Side-chain swaps in a nanobody designed against a DUF1491 domain protein

The target was a DUF1491 domain-containing protein from Alphaproteobacteria.

Target sequence: MSLKAKMIVDIIRWSLERQGIQVYIEHKGDSDAGAIFIKHDKGGGLYDVYHRVNDNNIGKKIQFLKTFKEENLNIFFKKQTDIDGDLWLIEVVSKGFDLHSLFLKQDL

Starting nanobody, numbered sequentially along the chain: QVQLVESGGGLVQAGGSLRLSCAASGFTYVIIFMAWYRQAPGKEREWVAAIRPETGRTKYADSVKGRFTISRDNAKNTVYLQMNSLKPEDTAVYYCYVSGYDDYWGQGTQVTVSA

Computed backbone of the complex, before any changes:
């Protein structure tokens, strides 16, 4: 049985907040099956973006998509939300935190 | 090399049906969503329908809702647009779009609906 999207978002928030990392819900999605994106504000106008993939070959995993400059990131998410208003967008604000390693170790 | 190849366009009488296909190949990254856009002569390209493969969620422009159905064959990395009850106003070049690592566009396939 797959976890609901809201539960996954809550687990992500708890995992980071317990370490003192601020997490914001920038766009609230569908609690059951909303797609999940995470943006990591690295400072200097750069964001790492992660996407939770639901693929039969790789399972349900949070994967790094790419690093965006802020302008391009805004264009990217505008297009995503225009097509799919049920997505979750989570912002993680922490310079220097190794979010990539955290997601490699989580089996979500 | 990423390639999007559209097919299924053609000439059809009003009230008829067509099925467009877009075969996607060469992707090494996850596909985030797939969509169809269309552009009539002298008009801007407009969004028609989209599907998010990971959730199966679909969305349609109001002008096609109830008449068009977008679907995906996961095994073939192919997206379809079933177009029913076609109207002359649906005449346009239809473009396949894929959001992944970058934005990818097909070359387009012509749909012409005669009165």
């Amino acid at each position: 049985m797959s976890l609901k999207a809201k539960m996954i978002v809550d687990i992500i928030r708890w995992s980071l907040e317990r370490q003192g990392i601020q997490v914001y819900i920038e766009h609230k999605g569908d609690s059951d099956a909303g797609a999940i994106f995470i943006k990591h504000d690295k400072g200097g106008g750069l964001y790492d973006v992660y996407h939770r993939v639901n693929d039969n070959n790789i399972g349900k995993k949070i994967q790094f998509l790419k690093t965006f400059k802020e302008e391009n990131l805004n264009i990217f998410f505008k297009k995503q939300t225009d097509i799919d208003g049920d997505l979750w967008l989570i912002e993680v604000v922490s310079k220097g935190f190794d979010l990539h390693s955290l997601f490699l170790k989580q089996d979500l | 090399q990423v390639q999007l190849v559209e097919s299924g366009g053609g000439l059809v009488q009003a009230g008829g049906s067509l099925r467009l296909s877009c075969a996607a190949s060469g992707f090494t990254y996850v596909i985030i969503f797939m969509a169809w856009y269309r552009q009539a002569p002298g008009k801007e390209r407009e969004w028609v329908a989209a599907i998010r493969p990971e959730t199966g969620r679909t969305k349609y422009a109001d002008s096609v809702k109830g008449r068009f159905t977008i679907s995906r064959d996961n095994a073939k990395n192919t997206v379809y647009l079933q177009m029913n009850s076609l109207k002359p106003e649906d005449t346009a070049v239809y473009y396949c779009y894929v959001s992944g690592y970058d934005d990818y566009w097909g070359q387009g396939t012509q749909v012409t609906v005669s009165a």

All structures and changes in binding described here came from computation, and none was measured.

1. Our model estimated that Val30Asn + Glu54Asp left binding about the same, so the starting design remained the current lead. In CDR1, Asn30 rested against target Val53 as valine had. In CDR2, the shorter Asp54 gave up a hydrogen bond to target His51 and met target Asn54 instead, suggesting that this bond was dispensable.

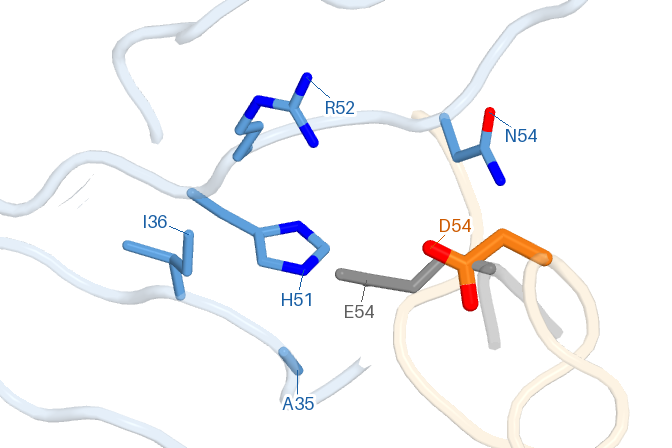
Glu54Asp near target His51 and Asn54, with the old side chain in gray, the new one in orange and target residues in blue. Dashes in these pictures mark polar contacts in a single prediction; the text goes by what most predictions agree on, which may be fewer bonds.

2. By the model's reckoning, the Tyr97Arg mutant was a far weaker binder than the current lead. Tyr97, in CDR3, had lain against target Lys79. The mutant could not be placed reliably on the target, but repulsion between two positive side chains was a plausible cause.

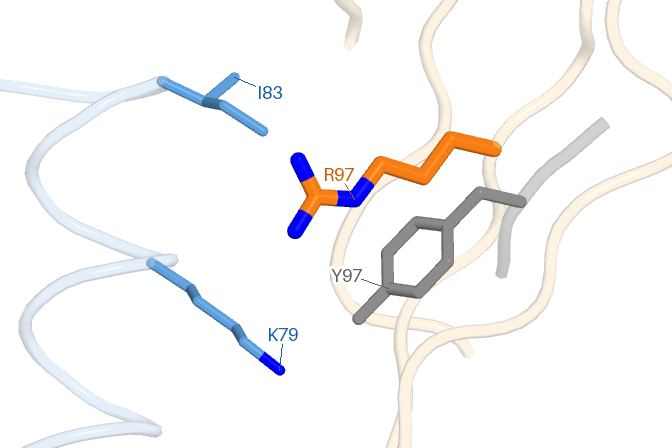
Tyr97Arg beside target Lys79 and Ile83.

3. With Arg57Ser + Tyr97His, the complex was expected to form less readily. Serine could not reproduce the salt bridge from CDR2 Arg57 to target Asp86, and histidine offered target Lys79 a smaller ring. The mutant's position was uncertain, and either swap could have been responsible.

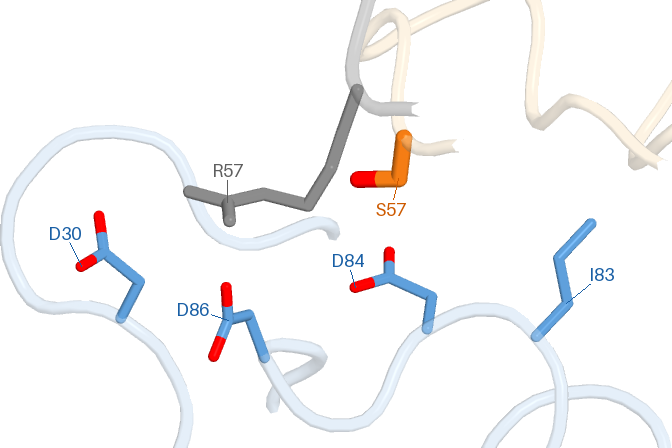
Arg57Ser with target Ile83, Asp84 and Asp86.

4. Predicted binding by the Ala50Leu + Arg57Asp mutant trailed far behind that of the current lead. No dependable binding geometry emerged. Leucine may have been too bulky where CDR2 Ala50 touched target Ile83, while aspartate would have turned the attraction to target Asp86 into repulsion.

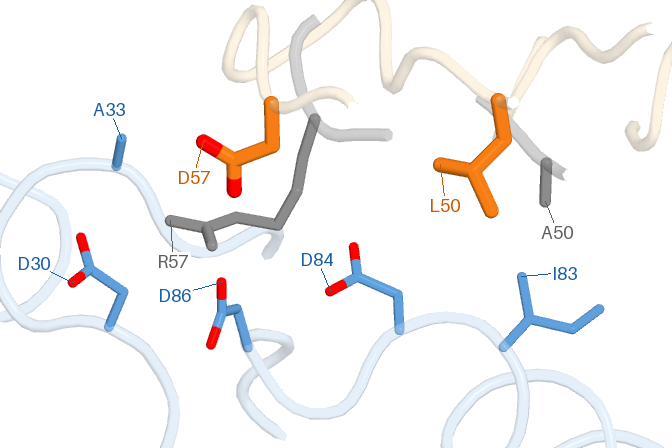
Ala50Leu + Arg57Asp with target Ile83, Asp84 and Asp86.

5. For Ser99Asn, computed binding was higher, and the mutant became the current lead. This CDR3 position kept its hydrogen bond to target Gln80, which the longer amide may have reached more comfortably. Elsewhere, binder Arg57 gained a salt bridge to target Asp84, and binder Tyr97 lost contact with target Lys79.

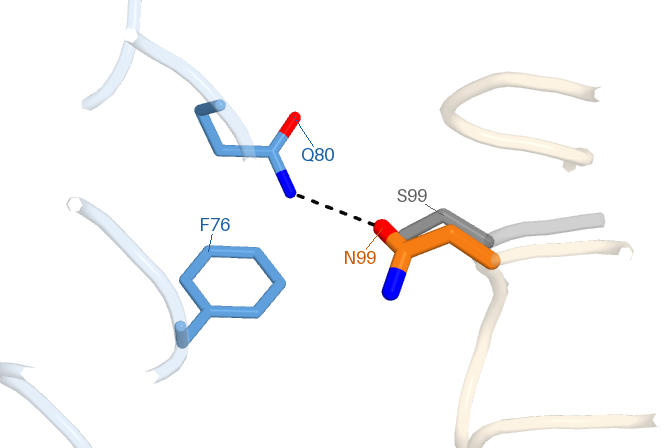
Ser99Asn beside target Phe76 and Gln80.

6. Predicted affinity after Ile32Val stood above that of the current lead, and the swap was carried forward. This CDR1 side chain stayed against target Phe37 and Leu65 while trading target Phe76 for His51. Valine, one carbon smaller, perhaps fitted this largely hydrophobic patch more easily.

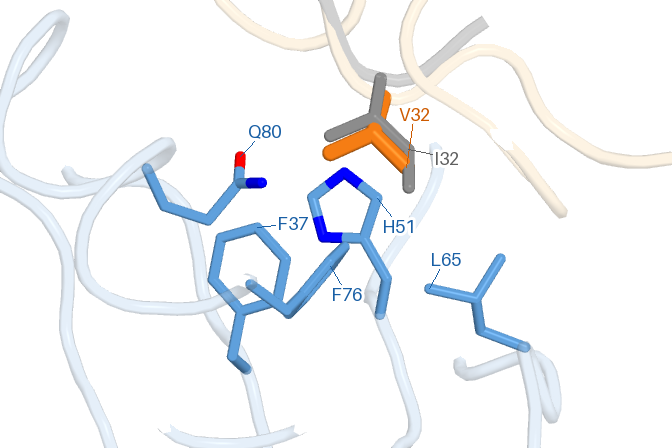
Ile32Val among target Phe37, His51, Leu65 and Phe76.

7. Our model estimated that Phe33Val sharply diminished binding. The CDR1 ring had covered Lys79, Gln80 and Ile83 on a target helix. Valine was probably too small to span them, although the modelled complex was too uncertain to show this.

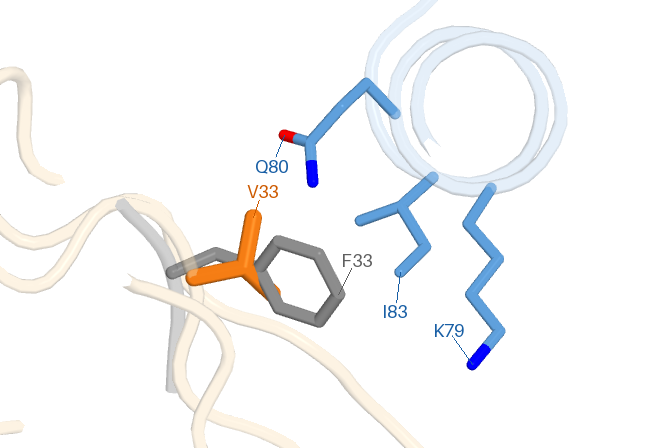
Phe33Val facing target Lys79, Gln80 and Ile83.

8. By the model's reckoning, Tyr29Leu + Arg57Lys + Asn99Thr made a much weaker binder. Neither residue at CDR1 position 29 touched the target consistently. Lys57 bridged to target Asp86 but not Asp84, and Thr99 only grazed target Gln80, losing the hydrogen bond. Binder Phe33 and Ala50 also lost contacts with the target helix, but no single swap could be blamed.

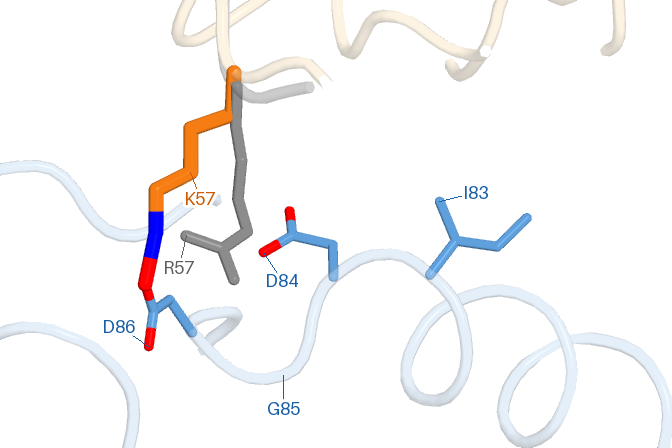
Arg57Lys near target Asp84 and Asp86.

9. With Val32Ile + Tyr101Arg, the complex was predicted to form less readily. Ile32 exchanged target His51 for Phe76, undoing an earlier favorable swap. In CDR3, Tyr101 had leaned on target Lys66 and hydrogen-bonded to it through its backbone, whereas Arg101 touched only target Leu65. The reversion alone might have accounted for the decline.

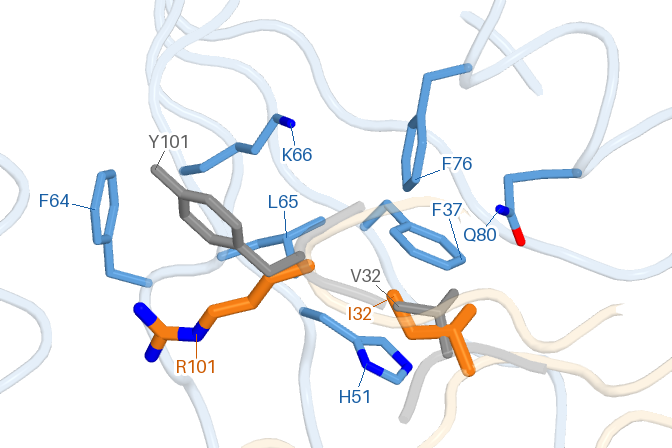
Val32Ile + Tyr101Arg with target Phe37, His51, Leu65, Lys66 and Phe76.

10. Modelled binding by the Glu54Phe + Asp102Tyr mutant trailed that of the current lead. Glu54 had lain against target Ala35, Arg52 and Val53; Phe54 met target His51 and Val53 and formed a backbone hydrogen bond with target Asn54. In CDR3, Tyr102 lost the aspartate's faint contact with target Lys66. Removing two acids near basic target residues may have been costly, as may the loss of the bridge from binder Arg57 to target Asp84.

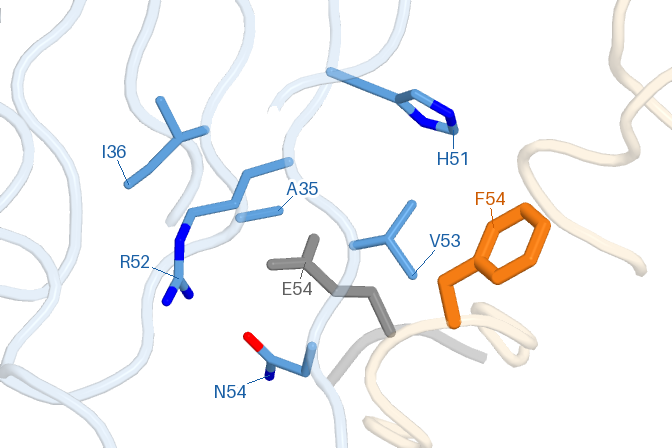
Glu54Phe with target Ala35, His51, Arg52, Val53 and Asn54.

11. For Asn99Tyr, predicted binding was much lower. Tyrosine lost the hydrogen bond to target Gln80 and found no stable partner. The links from binder Tyr101 to target Lys66 and from binder Asp103 to target Lys79 also broke, suggesting that the large ring displaced CDR3.

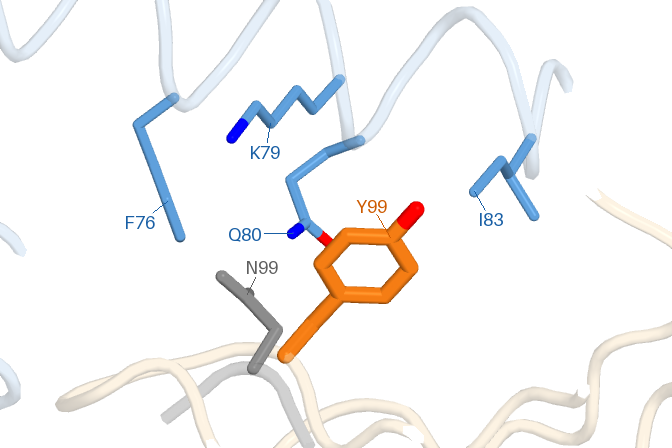
Asn99Tyr near target Phe76, Lys79, Gln80 and Ile83.

12. Computed affinity after Arg57Tyr + Tyr101Gly + Asp102Arg stood far below that of the current lead. Tyr57 lay against target Ile83 and Asp84 but could form neither of arginine's salt bridges. Gly101 lost the backbone hydrogen bond to target Lys66, and Arg102 brought a like charge near that lysine. Each could have contributed.

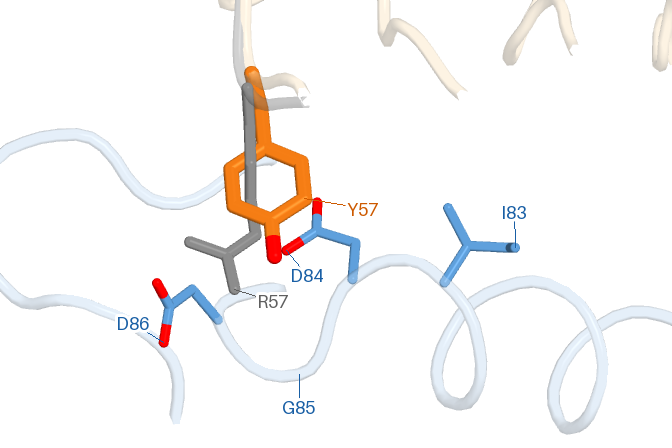
Arg57Tyr with target Ile83, Asp84 and Asp86.

13. Our model estimated that Phe33Tyr + Tyr101Leu greatly diminished binding. The mutant had no reliable placement on the target. The added hydroxyl may have been unwelcome against target Lys79, Gln80 and Ile83, but its effect could not be separated from that of replacing the ring beside target Lys66.

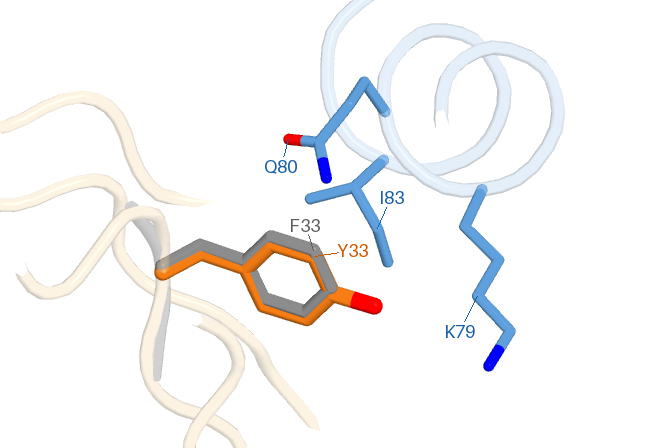
Phe33Tyr facing target Lys79, Gln80 and Ile83.

14. By the model's reckoning, the Tyr29Ser + Arg57Lys + Tyr101Glu mutant was a stronger binder, and it became the current lead. Ser29 brushed target Phe64 and Leu65, and Lys57 kept salt bridges to both target Asp84 and Asp86. Glu101 retained the backbone hydrogen bond to target Lys66 and added contact with target Leu65, while binder Val30 and Val32 reached target Leu65 and Phe76, respectively. The gain belonged to the set, but it suggested that Lys57 alone had not caused the decline in mutant 8.

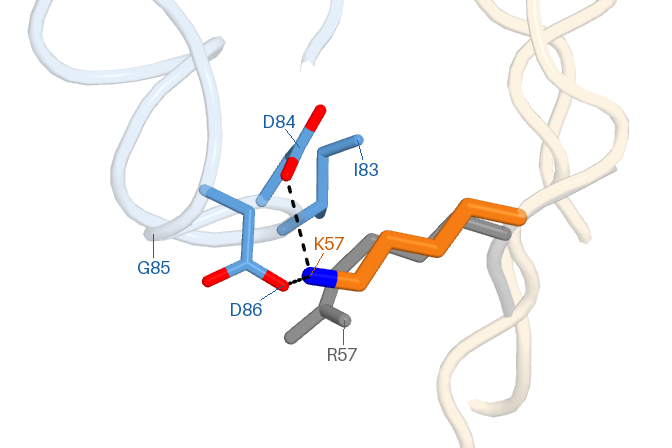
Arg57Lys beside target Ile83, Asp84 and Asp86.

15. With Gly100Glu, the complex was expected to form much less readily. Like glycine, glutamate at this CDR3 position only skimmed target Leu65 and Phe76. Binder Glu101 lost its backbone hydrogen bond to target Lys66, and binder Val30 and Val32 each lost a contact. The loop may have needed glycine's small size or flexibility.

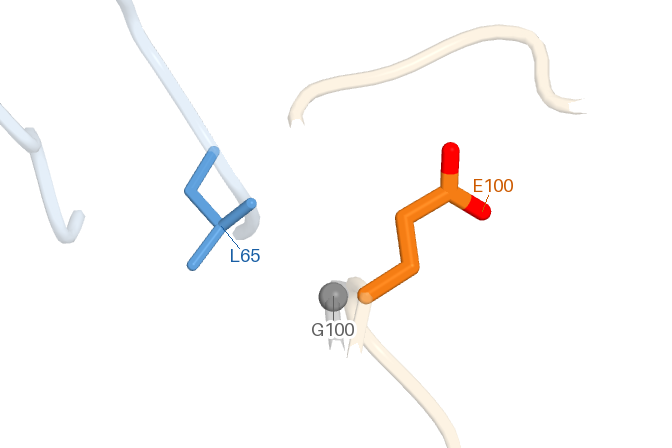
Gly100Glu near target Leu65.

16. Predicted binding by the Val30Ser + Glu101Arg mutant surpassed that of the current lead, and both swaps were kept. Ser30 replaced nonpolar contacts with target Val53 and Leu65 by hydrogen bonds to target His51 and Gln63. Arg101 held the backbone bond to target Lys66 and added a hydrogen bond to the backbone of target Leu65. Binder Glu54 also gained a salt bridge to target Lys60. Arg101 had made neither hydrogen bond in mutant 9, so its value probably depended on its surroundings.

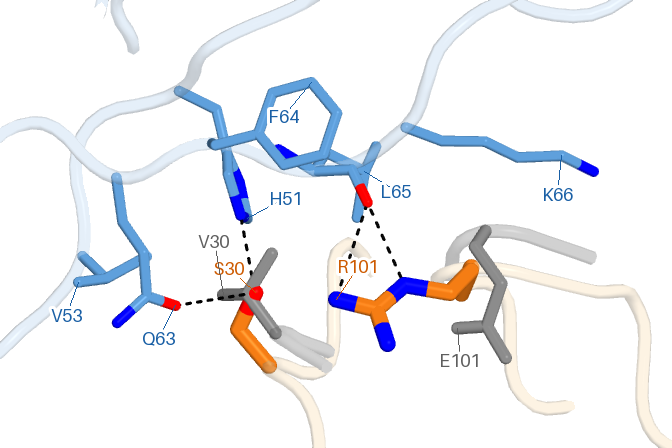
Val30Ser + Glu101Arg with target His51, Val53, Gln63, Leu65 and Lys66.

17. For Gly100Met, computed binding was lower. Methionine made no firmer contact with target Leu65 or Phe76, and binder Ser30 lost its hydrogen bond to target His51. Since both a charged and a nonpolar replacement had fared poorly, size or backbone freedom seemed the likely constraint.

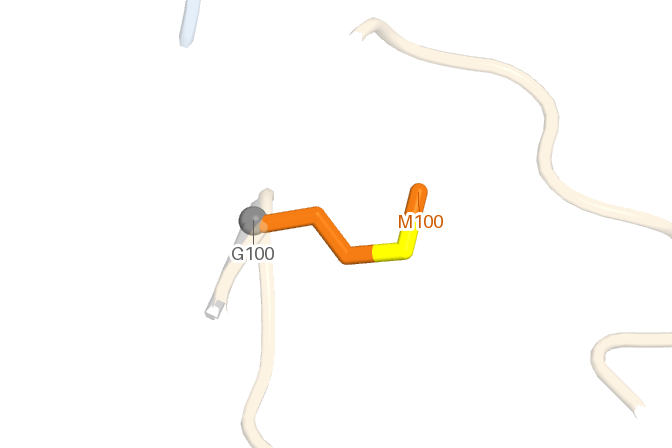
Gly100Met, with no target residue close enough to be drawn.

18. Predicted affinity after Ser30Lys + Glu54Leu stood far below that of the current lead. Lys30 formed a salt bridge with target Asp55 but gave up the hydrogen bonds to target His51 and Gln63. Leu54 touched only target Val53, losing target Arg52 and both the salt bridge and the backbone hydrogen bond to target Lys60. One new ion pair apparently could not offset these losses.

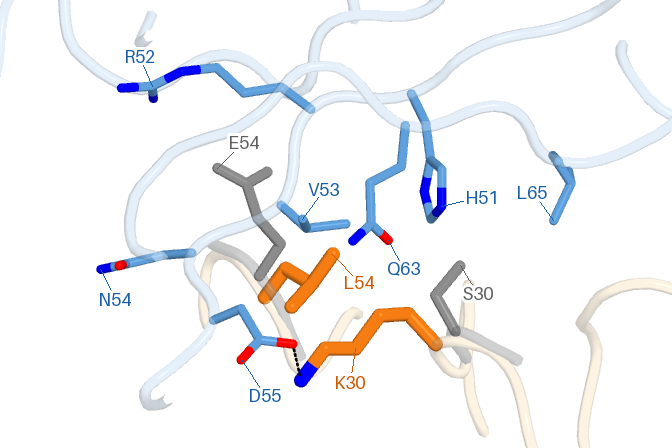
Ser30Lys + Glu54Leu with target His51, Arg52, Val53, Asp55 and Gln63.

Mutant 16 was the best design overall, differing from the start by Tyr29Ser + Val30Ser + Ile32Val + Arg57Lys + Ser99Asn + Tyr101Arg. It was predicted to bind far better than the starting nanobody, and its interface was modelled with confidence.

Final sequence: QVQLVESGGGLVQAGGSLRLSCAASGFTSSIVFMAWYRQAPGKEREWVAAIRPETGKTKYADSVKGRFTISRDNAKNTVYLQMNSLKPEDTAVYYCYVNGRDDYWGQGTQVTVSA

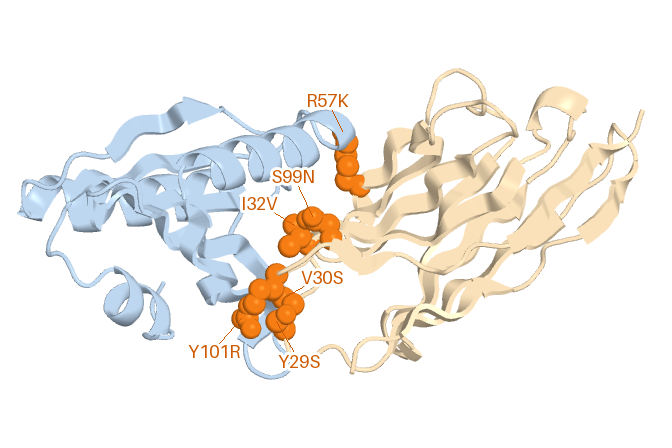
The final complex, with the target in pale blue, the binder in pale orange and side chains that differ from the start as orange spheres.

The predictions favored a nonpolar core in the binder, with Val32 against target Phe37, Leu65 and Phe76, and Phe33 across the target helix at Lys79, Gln80 and Ile83. Binder Trp47, Ala50 and Lys59 further enclosed target Ile83. Around this core, they favored compact hydrogen-bonding residues: Asn99 for target Gln80 and, with less direct evidence, Ser30 for target His51 and Gln63.

Charges were largely complementary. Binder Arg52 and a basic residue at position 57 met target Asp84 and Asp86, while binder Glu54, Asp102 and Asp103 met target Lys60, Lys66 and Lys79, respectively. Binder position 101 accepted tyrosine, glutamate or arginine in leads that all kept its backbone bond to target Lys66.

The clearest swaps to avoid in the binder were valine at 33, arginine at 97, tyrosine at 99 and the larger residues tried in place of Gly100. The predictions also disfavored removing the positive charge at 57 or placing hydrophobic residues at 54, although those swaps were only tried alongside others.